# Reading a Binder Interface on a DUF6393 Family Protein

An arginine stood in an unusual place on this target: on a β-strand, with valines for neighbors. A binder had to satisfy its positive charge while also covering the greasy surface around it. The target was a DUF6393 family protein from Pseudomonadota, and the binder was a small protein of three helices.

Every structure and every binding effect described here was computed, not measured in a laboratory.

Target sequence: MSRLLQEVFSSPVPTGFQQVDVSARVRTIVPMGKTRSQVLAALETVSSSKIVIDLPEQLVVRHDKGRPMLDPDARSVVMTFSFNKQHNLTGVRAVYLKSQ

Starting binder sequence: QFEFELSMVKRLGKKVPKLSKSSRKRFERAKKKFLEQIKAYKNIPESNPNYLEVRIHIKLTAEDYFEEMLEIFDDEELLEELLAEN

In silico complex, binder last:
């Protein structure tokens, strides 16, 4: 997970409210069929993560780089993980955004 | 939606002259960014394929700027006085 975030955050900083879809990159590290517990374990290895929504069918997490008032390049990745009734991963959305 | 935060920002704004020059600049920048986030939050189209992610991001970012404004006053030792008012 941390190598993925290093790759995402090394990309050019989004401008304004530009939305950069990084879902495919996240899916290479967290492929379909992972259990909800396996996804949570992967997230716990990242110190900057904050769980925003924690439901049986959905996890939403925000990873931050930089501070909005101190770092002009402050930015975040918001990740949405969707699960079926068997608690297996069926969807990943991830969006890279400026924290301006 | 951000009624408490907007009310508090107005109260803080009345005390801006008590801040140092550098703190005034930080505050005015944070206030500008906060208001920009609130406006953007209200205007996110529901048709946006990233609607959930964008709304969450903007809301949390607005909260970050609000907390920065409070932190500026706390650093100047003015926050407790302000919070003690009605």

The arginine was the target's R93, flanked by V78 and V95. In the starting design, the binder's E53 paired with it. Nearby, the target offered a second arginine, R62, and loops carrying F17, M69, S99 and Q100. Binder helices 2 and 3 covered this surface, while helix 1 lay away from it. In each round, replacements were made in the working design, the best found so far.

## Round 1: E53M

E53M, at the R93 site on helix 3, was predicted to leave binding about unchanged, so the starting design remained the working design. E53 had formed a salt bridge with the target's R93, a hydrogen bond with T80, and contacts with V78 and V95. M53 gave up both polar links but still touched V78, R93 and V95, and added A94. Methionine's nonpolar bulk probably offset the lost charge pairing.

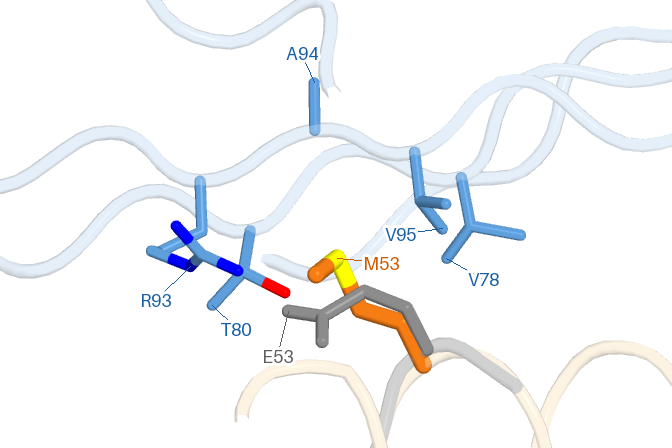
E53M, with the old side chain in gray, the new one in orange, and the target's V78, T80, R93, A94 and V95 in blue. Throughout, dashed lines are the polar contacts of just the one model drawn; the discussion ignores those that don't recur across predictions.

## Round 2: R29F

R29F, on helix 2, was predicted to strengthen binding, and it was carried forward. Both the old arginine and the new phenylalanine rested against the target's M69. A likely reason for the gain is that a nonpolar ring suits methionine better than a charged chain does. Elsewhere, the binder's E68 and E71 gained salt bridges with the target's R67, while E53 lost its bridge to R93, so the local swap may not be the whole story.

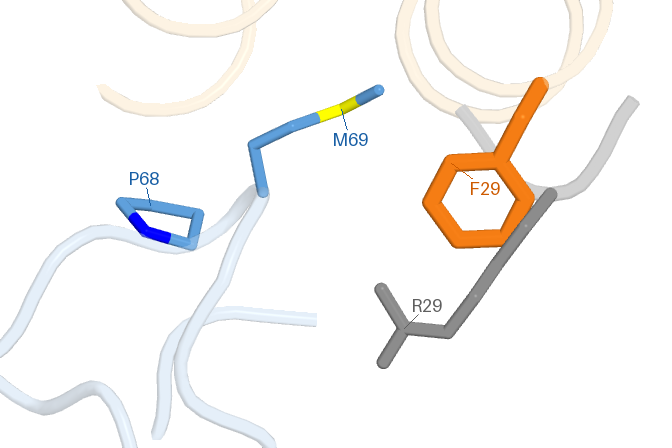
R29F beside the target's P68 and M69.

## Round 3: S7K

S7K, on helix 1, was predicted to make no real difference to binding, and the working design kept S7. Neither serine nor lysine had a lasting contact with the target. The salt bridge between the binder's E53 and the target's R93 reappeared in this model, but nothing at position 7 explains it. A new charge that meets no partner has little to offer.

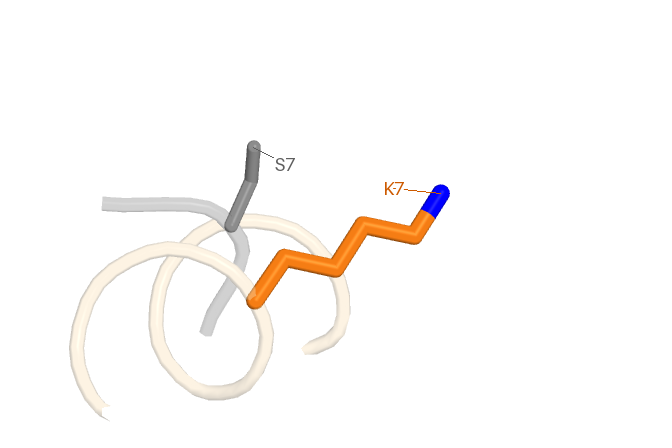
S7K on helix 1, with no target residue close enough to be drawn.

## Round 4: E5P

E5P, also on helix 1, was predicted to have almost no effect on binding, and it was not adopted. Like the glutamate before it, the proline touched nothing on the target. Proline often disturbs helices, but no cost showed in this prediction. The E53 to R93 salt bridge again returned, for no reason visible in the contacts.

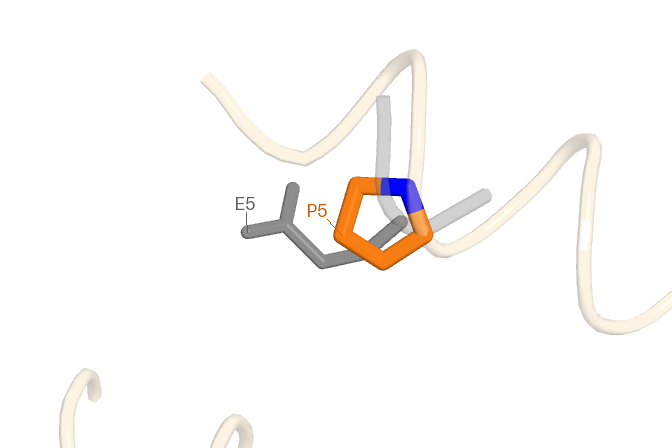
E5P on helix 1, with no target residue close enough to be drawn.

## Round 5: Y65F

Y65F, on helix 3, was predicted to weaken binding, and Y65 was retained. The tyrosine had touched the target's P68, M69 and Q100, and its side chain had hydrogen-bonded to the backbone of Q100. The phenylalanine kept only M69. The two residues differ by a single hydroxyl group, so the loss of that polar link probably mattered.

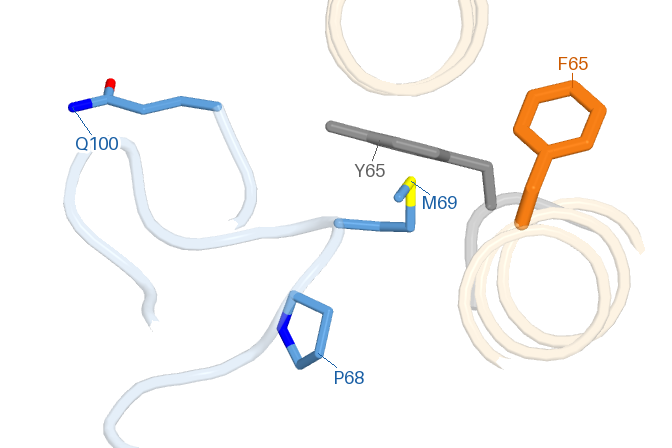
Y65F near the target's P68, M69 and Q100.

## Round 6: D64Q

D64Q, on helix 3, was predicted to hold binding roughly level, and the working design did not change. D64 had formed a salt bridge with the target's R62. Q64 replaced it with a hydrogen bond to the same arginine and also touched P68. An uncharged polar group apparently served about as well here as a negative one.

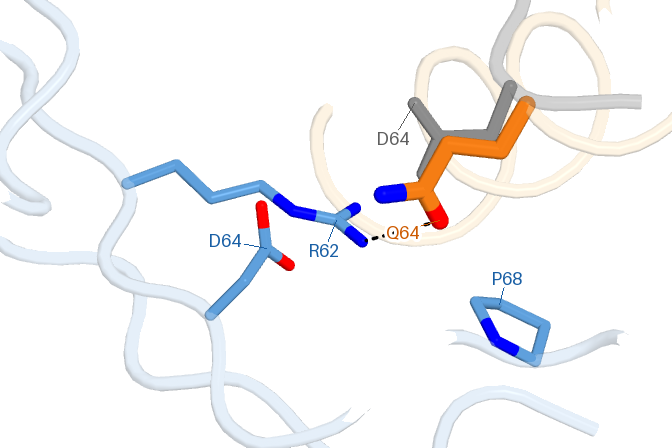
D64Q near the target's R62, D64 and P68.

## Round 7: E36K, Q37F and I44L

E36K and Q37F, on helix 2, and I44L, in the loop that follows, were together predicted to strengthen binding, and all three were carried forward. E36 had made no lasting contact, whereas K36 lay along the target's F17. Q37 had only grazed Q100, whereas F37 covered F17, S99 and Q100. Residue 44 met nothing before or after. The added aromatic surface may have helped, but the three replacements were not separated, so none can be credited alone.

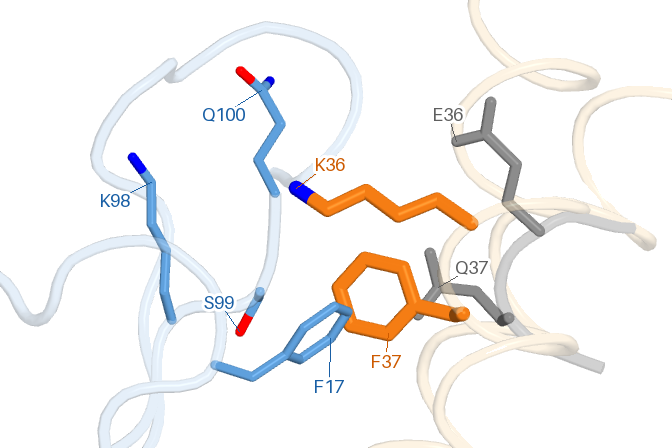
Q37F and E36K near the target's F17, K98, S99 and Q100.

## Round 8: Y65F

Y65F, repeated in the new working design, was again predicted to weaken binding, and Y65 stayed. This time the tyrosine's side chain had hydrogen-bonded to the backbone of the target's P68 and S99, as well as touching P68 and M69. Phenylalanine once more kept only M69. The result fits the same inference as before: the hydroxyl group was useful at this position.

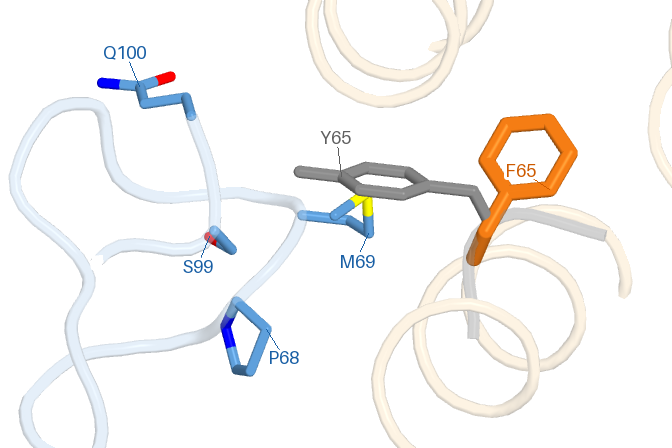
Y65F near the target's P68, M69, S99 and Q100.

## Round 9: F37L

F37L, on helix 2, was predicted to weaken binding severely, and F37 was kept. The phenylalanine had spanned the target's F17, S99 and Q100, while the leucine reached only F17. Leucine is nonpolar too, so greasiness alone was evidently not enough; its smaller, non-aromatic side chain probably covered too little. Y65 also lost its hydrogen bond to the backbone of S99.

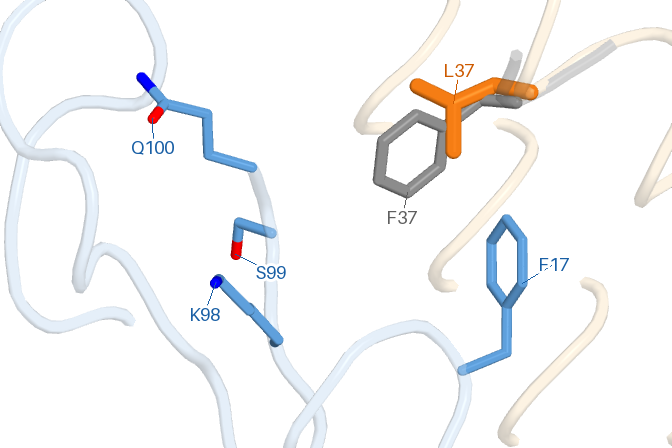
F37L near the target's F17, K98, S99 and Q100.

## Round 10: E68Q

E68Q, on helix 3, was predicted to leave binding much as it was, and E68 remained in the working design. Both side chains touched the target's M69. Since methionine carries no charge, removing the negative charge opposite it probably cost little.

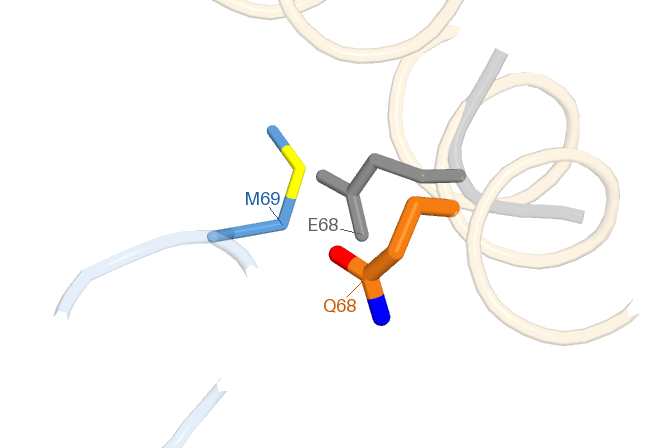
E68Q beside the target's M69.

## Round 11: K33S

K33S, on helix 2, was predicted to bring no clear change in binding, and it was not carried forward. The lysine had rested against the target's Q100, and the much shorter serine made no lasting contact. That single touch seems to have contributed little.

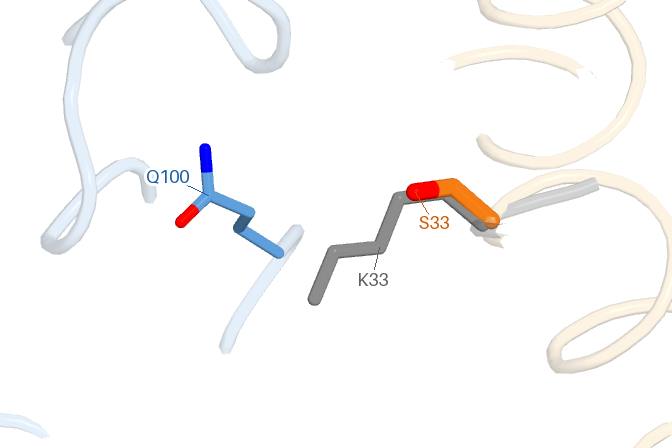
K33S near the target's Q100.

## Round 12: P49Q, L52S and E53D

P49Q, in the loop before helix 3, together with L52S and E53D, on that helix, was predicted to weaken binding severely; all three were dropped. P49 had lightly touched the target's R93, and L52 had brushed Q58, V60, T80 and R93. Their polar successors held none of this. D53 kept its salt bridge with R93 and its hydrogen bond with T80. The binder's N48 and N50 also lost their hydrogen bonds to the target's Q19. Lost nonpolar cover may have contributed, but this round could not divide the blame.

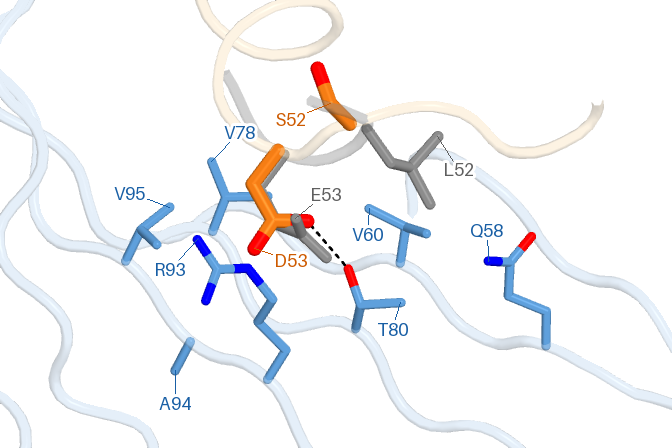
E53D and L52S near the target's Q58, V60, V78, T80, R93, A94 and V95.

## Round 13: E68D

E68D, on helix 3, was predicted to keep binding about the same, and the working design retained E68. Aspartate is one carbon shorter than glutamate, yet it still touched the target's M69. With the contact and the charge both preserved, a neutral result is unsurprising.

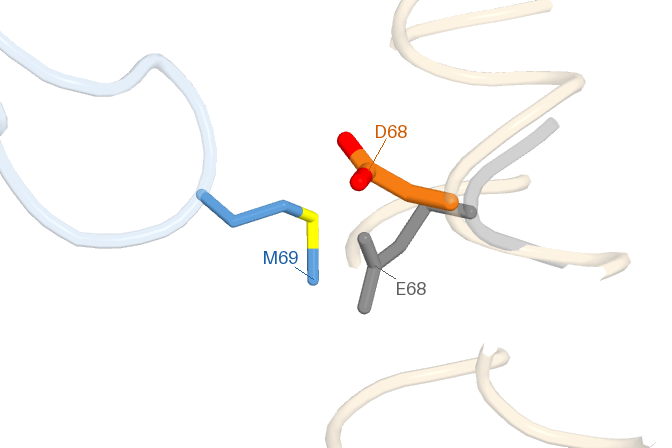
E68D beside the target's M69.

## Round 14: I58Y

I58Y, on helix 3, was predicted to strengthen binding, and it joined the working design. The isoleucine had only skimmed the target's F17, whereas the tyrosine settled against it. A larger, aromatic side chain probably made a better partner for that phenylalanine. The gain came even though the binder's H57 lost a hydrogen bond to the target's R62.

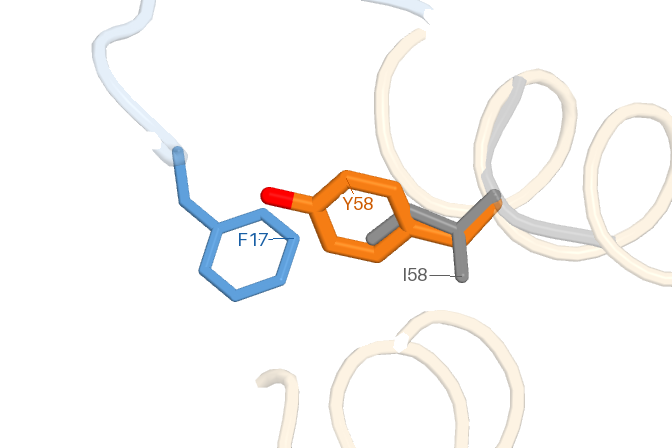
I58Y beside the target's F17.

## Round 15: E53D

E53D, now tested alone, was predicted to weaken binding, and E53 was kept. The aspartate still touched the target's V78 and V95 and hydrogen-bonded to T80, but it lost both its contact and its salt bridge with R93. The shorter acid probably held the arginine less securely. This replacement may therefore account for part of the loss seen when it was combined with P49Q and L52S.

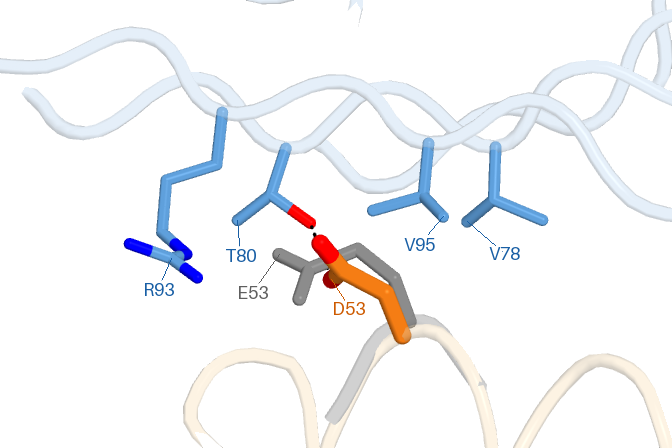
E53D near the target's V78, T80, R93 and V95.

## Round 16: K33Q

K33Q, on helix 2, was predicted to leave binding nearly unaltered, and K33 stayed. Glutamine, like lysine, lay against the target's Q100. Together with the serine result, this suggests that neither the charge nor the contact was critical here.

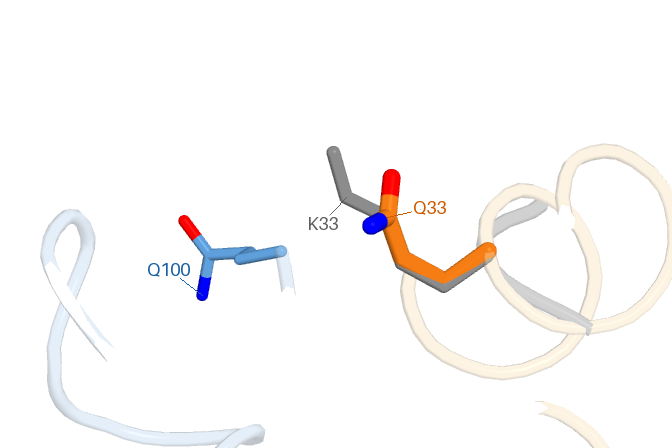
K33Q beside the target's Q100.

## Round 17: F37M

F37M, on helix 2, was predicted to weaken binding, and F37 was retained. Methionine still touched the target's F17 and S99 but lost Q100. It is long and nonpolar but lacks a ring, which suggests that aromatic surface was valuable at this position. The binder's F29 also shifted, leaving Q100 for L70 and P72.

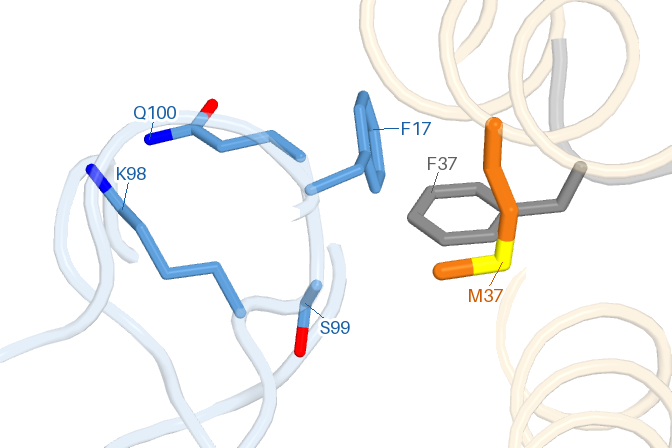
F37M near the target's F17, K98, S99 and Q100.

## Round 18: F37G, E53I and Y58I

F37G, on helix 2, combined with E53I and Y58I, on helix 3, was predicted to weaken binding severely, and none of the three was adopted. The model could not place this variant reliably, so its new contacts cannot be read. The replacements removed two aromatic rings and the negative charge facing the target's R93. That may explain the failure, but the share of each is unknown.

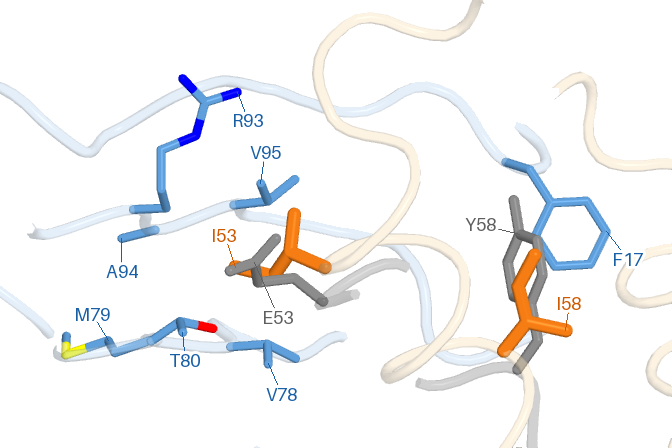
E53I and Y58I near the target's F17, V78, M79, T80, R93, A94 and V95.

## The final design

The last working design carried R29F, E36K, Q37F, I44L and I58Y, and was predicted to bind far more strongly than the starting design.

Final binder sequence: QFEFELSMVKRLGKKVPKLSKSSRKRFEFAKKKFLKFIKAYKNLPESNPNYLEVRIHYKLTAEDYFEEMLEIFDDEELLEELLAEN

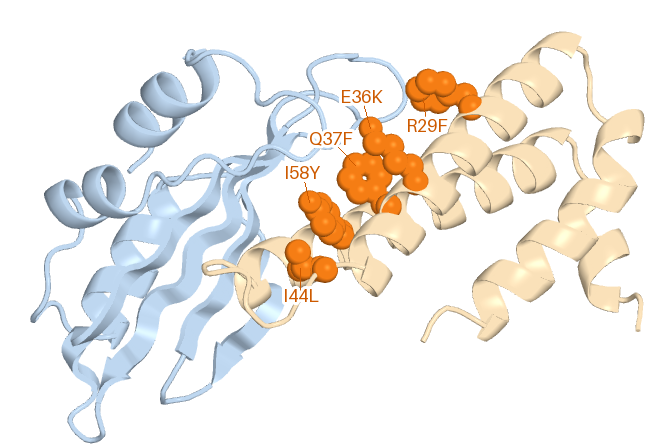
The whole final complex, with the target in pale blue, the binder in pale orange, and the side chains that differ from the start shown as orange spheres.

## What this target wants from a binder

The predictions favored aromatic side chains facing the target's loops. Phenylalanine at binder position 29 suited M69, and tyrosine at 58 suited F17. At 37, phenylalanine outperformed both leucine and methionine, although its arrival came bundled with E36K and I44L. Position 65 favored tyrosine over phenylalanine, which points to a need for a polar group as well as a ring.

For the target's R93, the predictions favored glutamate over aspartate at position 53. Methionine was tolerated there in the starting design, so a negative charge was not shown to be indispensable. Opposite R62, either aspartate or glutamine served at position 64.

Positions 33 and 68 accepted the changes tried, as did 5 and 7, which lay away from the target. The predictions gave reason to avoid trimming the ring at 37, removing the hydroxyl at 65 or shortening the acid at 53. They also advised caution with polar replacements at 49 and 52, though those were tested only alongside E53D.